Designing a nanobody against the PINc domain of PhoH2

The surface that the binder covers lies on the PINc domain of PhoH2 from Mycolicibacterium smegmatis. It combines beta strands with parts of the neighbouring helices and loops, and it offers a mixture of backbone groups, nonpolar side chains and charges of both signs.

The target sequence is: RTYVLDTSVLLSDPWACTRFAEHEVVVPLVVISELEAKRHHHELGWFARQALRMFDDMRLEHGRLDQPVPVGTQGGTLHVELNHSDPSVLPAGFRNDSNDARILTVAANLAAEGKHVTLVSKDIPLRV

The starting binder is a nanobody of 123 residues: DVQLVESGGGLVQPGGSLRLSCAASGRTSSLNAMGWFRQAPGKEREFIGAIELPGGDNYYALSEYGRFTISRDNSKNTLYLQMNSLRPEDTAVYYCAADTGGHTEDVDKYEYWGQGTLVTVSS

The predicted pose of the binder on its target:
Amino acid sequence: RTYVLDTSVLLSDPWACTRFAEHEVVVPLVVISELEAKRHHHELGWFARQALRMFDDMRLEHGRLDQPVPVGTQGGTLHVELNHSDPSVLPAGFRNDSNDARILTVAANLAAEGKHVTLVSKDIPLRV
Amino acid sequence: DVQLVESGGGLVQPGGSLRLSCAASGRTSSLNAMGWFRQAPGKEREFIGAIELPGGDNYYALSEYGRFTISRDNSKNTLYLQMNSLRPEDTAVYYCAADTGGHTEDVDKYEYWGQGTLVTVSS
Repeated sequence: RTYVLDTSVLLSDPWACTRFAEHEVVVPLVVISELEAKRHHHELGWFARQALRMFDDMRLEHGRLDQPVPVGTQGGTLHVELNHSDPSVLPAGFRNDSNDARILTVAANLAAEGKHVTLVSKDIPLRV
Repeated sequence: DVQLVESGGGLVQPGGSLRLSCAASGRTSSLNAMGWFRQAPGKEREFIGAIELPGGDNYYALSEYGRFTISRDNSKNTLYLQMNSLRPEDTAVYYCAADTGGHTEDVDKYEYWGQGTLVTVSS
């Protein structure tokens, strides 16, 4: 299976990409941009910096992240998806340039390639 | 044992919205996942989305992302499915399911099922 992570998952668990066993994990490029935007956030900054550090460490170890790299201990892979610009795969009623739309575009393009795609989100607001 | 009861189904016009509820009762503390499935006439039961109960991660089938939202009210042990921009092809019986093993997408692994609630989208 292929799991596409949104930003909220990484802000709640920076190492979430290791939790998907033998499956493929895809992080859209827009998610990296959102993590960068949170780097100095009062409450979320630590989580954003840990996630970005993990990606930087992986990039140094493997050279590039736009190709699958191993994660976890069960044969799983991770890559950052740079191709997400073709909105024609989206339903006609879905119209915006929001980050959510860009994440959906990545997932839809992967599904058009024949992958079984599941979107992973944590829509719960701030912790109390 | 756990009992699941769906409600909120009915007839709605294309473009409309509905909110389905699934009330869970019994030994609900052992549940690790709850999800929504649907079955249209002549089709196999289809995954819509699920939530992991100890973490709160939501898992969505791609085709429903952006139109449907899963949520939970912990104080009532109730799972919700908010459906927006409904289309005639959304006509189906909608089922709530729950699992103690934390399985999310695999229909064959869900242990508890409701009886379903019918949603009809027609002009």

All structures and binding effects here are predicted from modelled interfaces, and none is measured. Each variant is made from the best design so far, called the reference, and compared with it. The first reference is the starting nanobody, which has no reliable placement on the target.

The predicted grip of the G102R variant on the target neither tightens nor loosens. This substitution puts a long, positive side chain in place of a flexible glycine in CDR3, the binder's third variable loop. Neither version settles into a clear pose, so there are no contacts to compare, and the reference stays.

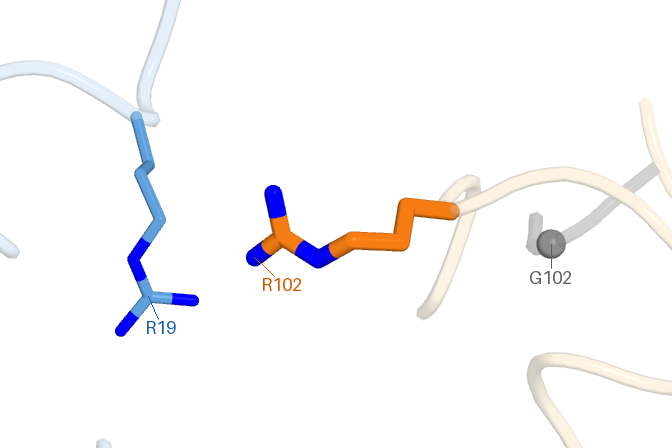
G102R is shown with target R19, with the old side chain in gray, the new one in orange and target residues in blue. Here and below, any dashes link polar atoms that lie close in one sampled model; only those that persist from model to model count as bonds in the text.

The thing to know about Y59V is that it weakens the predicted interaction. In CDR2, an aromatic ring gives way to a small branched side chain. With both poses uncertain, no contact explains the loss, and the tyrosine is kept.

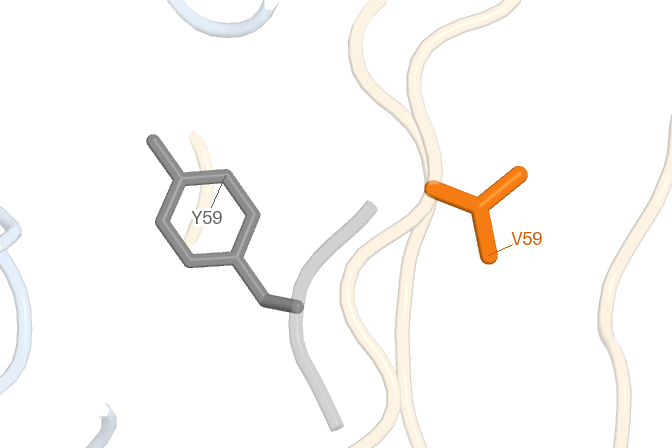
Y59V is shown with the old binder laid onto the new pose and no target residue near enough to draw.

For G102R/E105P/K109E, predicted binding is lower. CDR3 gains an arginine, trades an acid for a rigid proline and has one charge reversed. The placement is still unresolved, the loss cannot be assigned to one substitution, and the set is dropped.

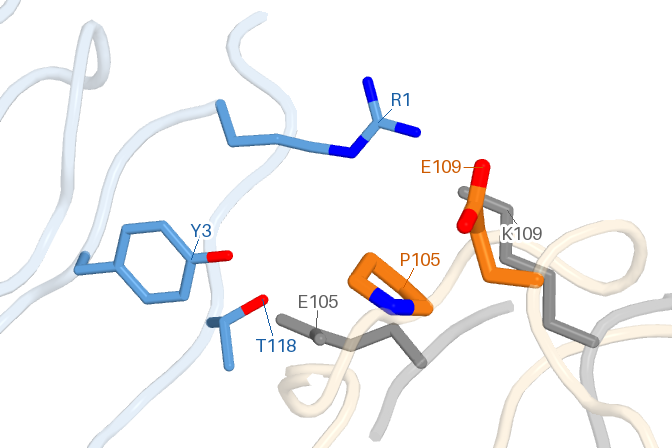
E105P and K109E are shown with target R1, Y3 and T118.

With E52D/N58I/G102R, predicted affinity improves on the reference, and a defined pose appears. In CDR2, binder I58 forms a backbone-to-backbone hydrogen bond with target S121 and rests against target D123. Binder D52, also in CDR2, and R102 make no consistent contact. Isoleucine favors an extended backbone, which may help it pair with the target strand, but its effect is not isolated here. All three substitutions carry forward.

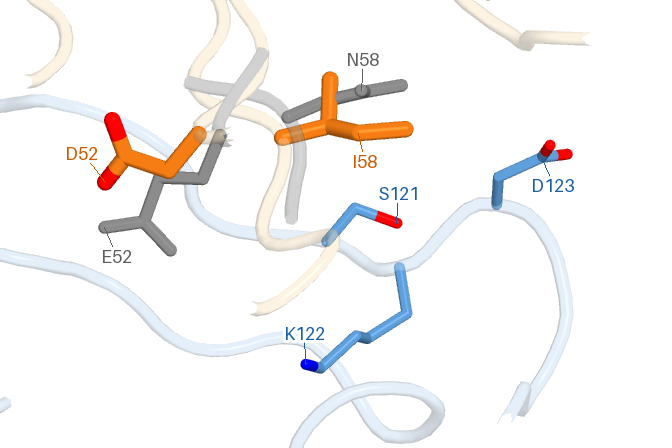
N58I and E52D are shown with target S121, K122 and D123.

In models of the complex, the E105D variant binds about as favorably as the reference. Binder E105, in CDR3, forms a salt bridge with target R1 and hydrogen bonds to target H116 and T118. The shorter aspartate keeps the first two and loses the bond to T118, while some packing appears elsewhere. These changes may offset each other, and the reference stands.

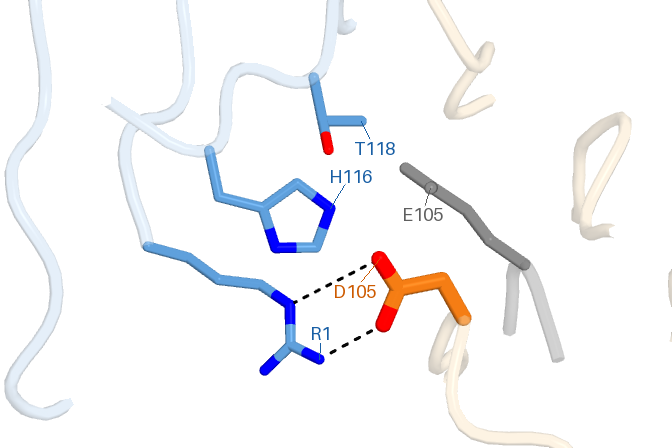
E105D is shown with target R1, H116 and T118.

Of the reference and the P54Y/G56F/Y59Q variant, the better predicted binder is the reference, by far. In the reference CDR2, P54 has no stable contact, G56 grazes target S121, K122 and D123, and Y59 lies against target Y3, T118 and V120. The variant has no dependable pose. Losing the ring at 59 could be responsible, as could forcing two bulky rings into the loop.

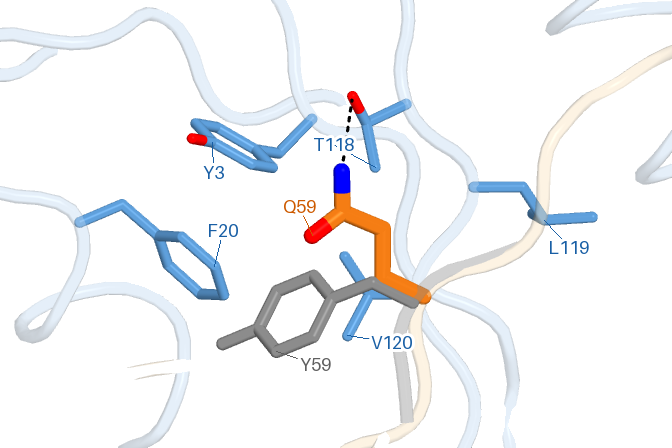
Y59Q is shown with target Y3, F20, T118, L119 and V120.

The modelled grip of the G56D/I58Q/Y59Q variant loosens sharply, and its placement becomes uncertain. Flexible, polar glutamines replace both the isoleucine beside target D123 and the tyrosine beside target Y3 and V120. This plausibly strips away packing along the target strand, although the substitutions are not separated here. None is kept.

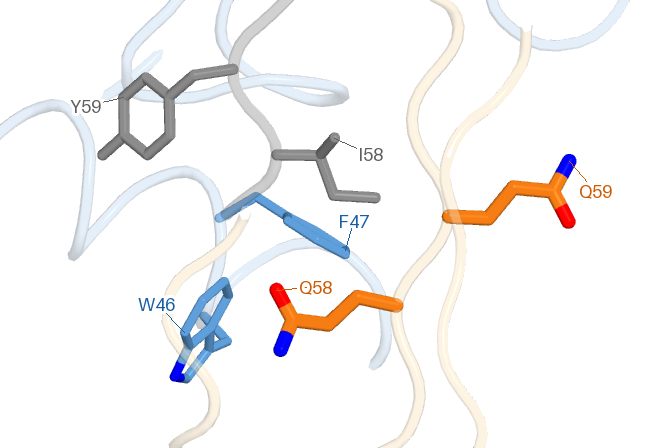
I58Q and Y59Q are shown with target W46 and F47, with the old binder laid onto the new pose.

The thing to know about G56I/I58Q/E105H is that it greatly weakens the predicted interaction. It adds bulk at a glycine, removes the isoleucine beside target D123 and takes away the negative charge paired with target R1. Any of these could explain why no clear pose remains. The reference is unchanged.

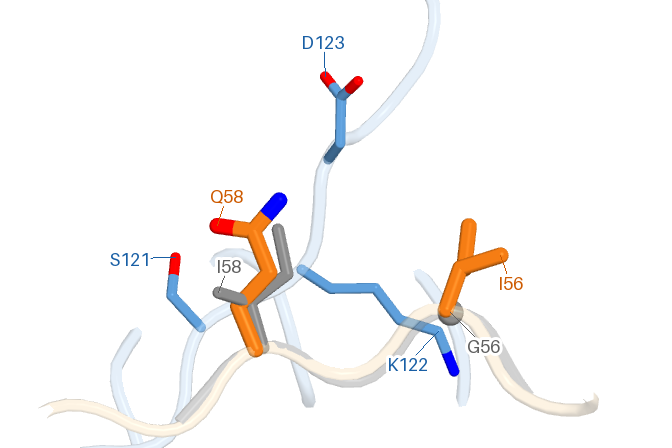
I58Q and G56I are shown with target S121, K122 and D123.

For I58W, computed binding is lower. Tryptophan keeps the backbone bond to target S121 and the packing against D123, and it adds a hydrogen bond to the D123 backbone and contact with target I124. Other contacts appear too, but binder Y65 leaves target L119 and binder E105 loses its bond to target H116. The large ring may shift the fit of the whole interface, so new contacts need not mean a better design. Isoleucine stays.

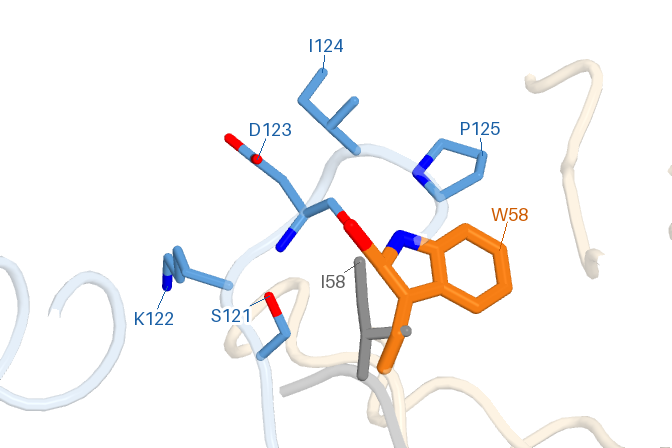
I58W is shown with target S121 through P125.

With G55Y, predicted affinity rises above that of the reference. This CDR2 position keeps its backbone hydrogen bond to target K122, and the new ring lies against target R19. Tyrosine suits the flat charged group and long stem of arginine, which probably contributes to the gain. Elsewhere, binder Y59 reaches target F20 and binder D106 forms a salt bridge with target R1, while binder E105 packs against R1 and lets go of target H116. G55Y joins the reference.

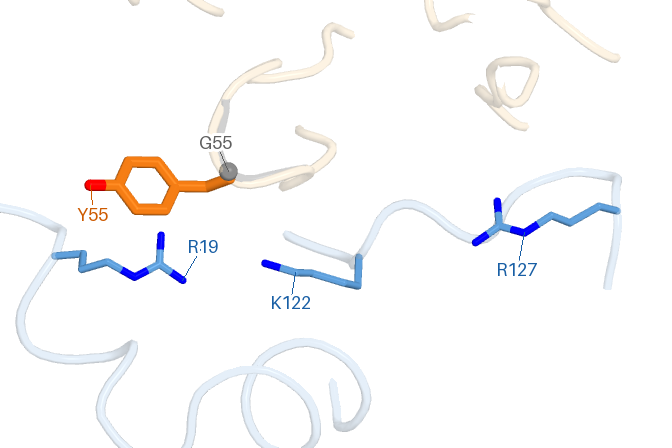
G55Y is shown with target R19, K122 and R127.

In the modelled complex, the I58V variant binds about as well as the reference. Valine preserves both the backbone bond to target S121 and the contact with target D123. Both side chains branch next to the backbone, suggesting that this compact shape matters more than isoleucine's extra carbon. The reference retains I58.

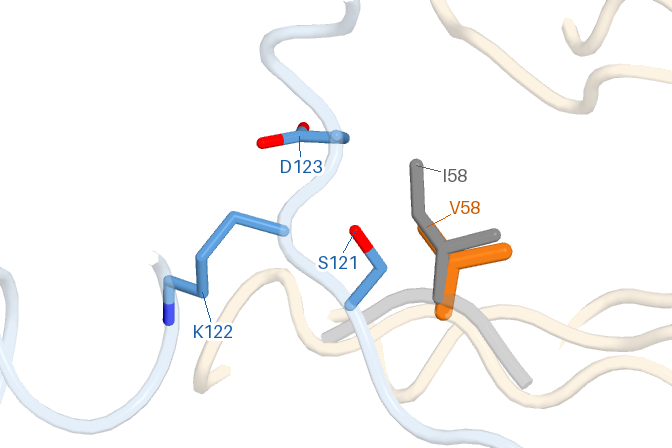
I58V is shown with target S121, K122 and D123.

Between the reference and the E105D variant, now made alongside Y55, the better predicted binder is the variant. Aspartate keeps the glutamate's salt bridge with target R1 and its hydrogen bonds to target Y3 and T118, but packs against Y3 instead of R1. The same substitution makes no clear difference before G55Y, so the shorter acid seems to suit the adjusted interface. E105D carries forward.

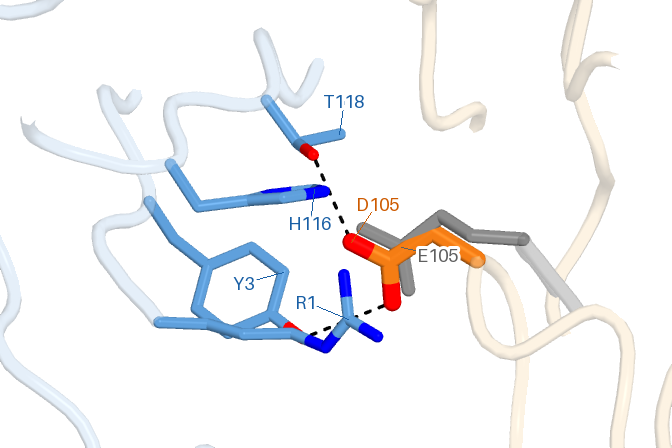
E105D is shown with target R1, Y3, H116 and T118.

For D52E/I58V/D106E, predicted binding is much lower. Binder position 52 still only brushes target R19, position 58 keeps its contacts, and E106 in CDR3 turns a marginal contact with target R1 into packing and a salt bridge. However, binder Y55 loses target R19, and binder D105 loses target Y3. Since I58V alone is tolerated in the preceding reference, the longer acids are the likelier cause. The set is dropped.

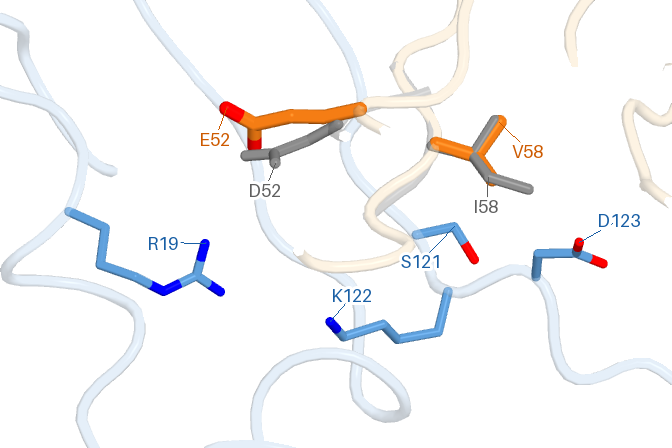
I58V and D52E are shown with target R19, S121, K122 and D123.

With Y59W, predicted affinity falls far below that of the reference. Binder Y59 nestles among target Y3, F20, T118 and V120, whereas the tryptophan variant cannot be placed reliably. Together with the earlier loss on changing to valine, this suggests a site fitted to the size and shape of tyrosine, which is kept.

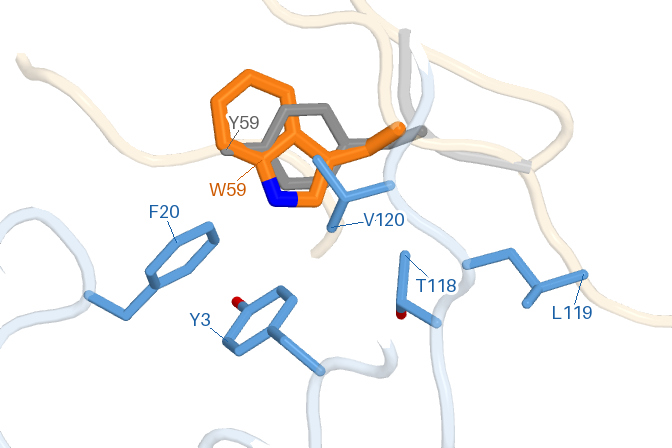
Y59W is shown with target Y3, F20, T118, L119 and V120.

In models of the complex, the D105I variant binds far less favorably than the reference. Isoleucine cannot reproduce the aspartate's salt bridge with target R1 or its hydrogen bonds to target Y3 and T118. It instead meets target R19 through packing and a backbone bond. Binder D57, Y59 and L62 lose contacts with target K122, Y3 and V117, respectively, while new ones form. The acid appears to hold the binder in position, and it stays.

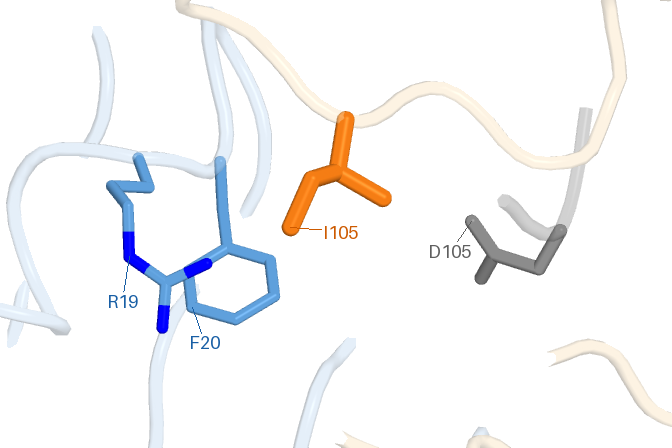
D105I is shown with target R19 and F20, with the old binder laid onto the new pose.

Of the reference and the G56D variant, neither is predicted to bind clearly better. Like glycine, aspartate only skims target S121 and K122, and it also brushes target I124. It forms no salt bridge with the lysine, so a nearby opposite charge is apparently not enough. The reference keeps G56.

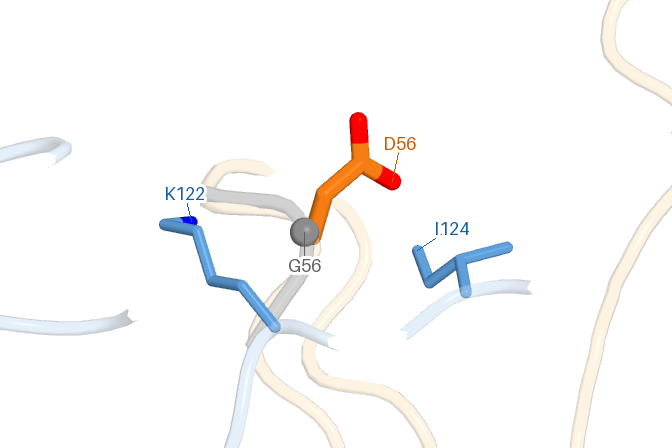
G56D is shown with target K122 and I124.

The computed grip of the G56E variant is about unchanged. The longer acid also makes only glancing contact with target K122. Binder D105 loses its salt bridge with target R1, perhaps offset by new packing against target I124 and P125. This substitution is not kept.

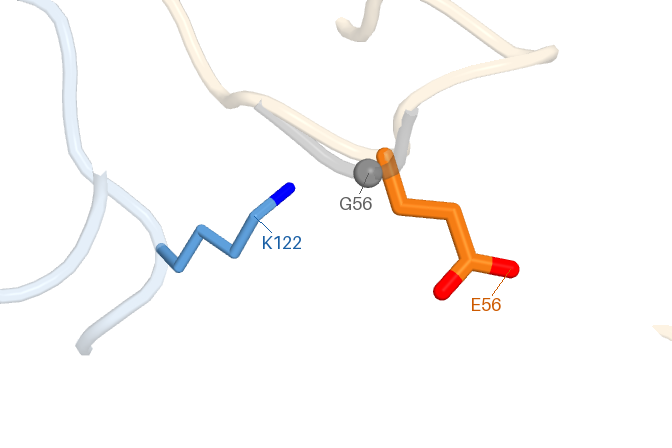
G56E is shown with target K122.

The best design overall is E52D/G55Y/N58I/G102R/E105D. It has a confidently modelled interface and is predicted to bind far better than the start.

Its sequence is: DVQLVESGGGLVQPGGSLRLSCAASGRTSSLNAMGWFRQAPGKEREFIGAIDLPYGDIYYALSEYGRFTISRDNSKNTLYLQMNSLRPEDTAVYYCAADTGRHTDDVDKYEYWGQGTLVTVSS

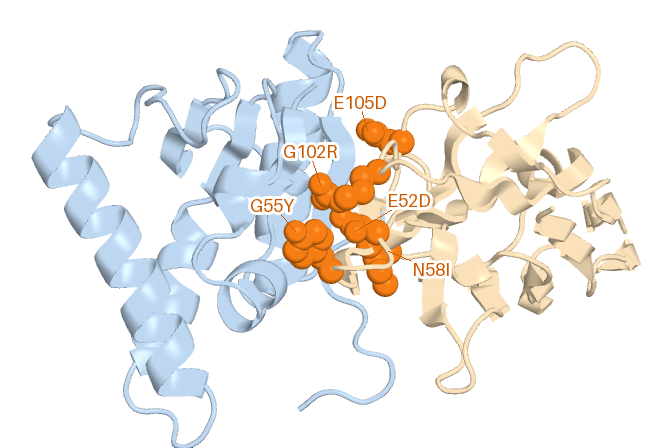
The whole final complex is shown with the target in pale blue, the binder in pale orange and the side chains that differ from the start as orange spheres.

Against this target, the predictions favor a binder that pairs its backbone with a target strand, here through binder I58 with target S121 and binder Y60 with target L119. Along that stretch they favor a compact branched residue at 58, isoleucine or valine, and tyrosine at 59 against target Y3, F20, T118 and V120. Tyrosine is also favored at 55, against target R19. In CDR3 they favor an acid at 105 facing target R1, Y3 and T118, preferably aspartate once Y55 is present.

The modelled interface also includes salt bridges from binder D57 to target R19 and K122, and packing of framework L62 and Y65 over the nonpolar target patch of L104, A107, V117 and L119, although no variant tests these positions. Binder D52 and R102 have no demonstrated benefit of their own, and R102 sits near the like charge of target R19. Position 56 tolerates an acid without gain.

The predictions argue against tryptophan at binder position 58 or 59, valine at 59 and isoleucine at 105. They also disfavor the combinations that put glutamine at 58 or 59 or lengthen the acids at 52 and 106, though in those cases no single substitution can take the blame.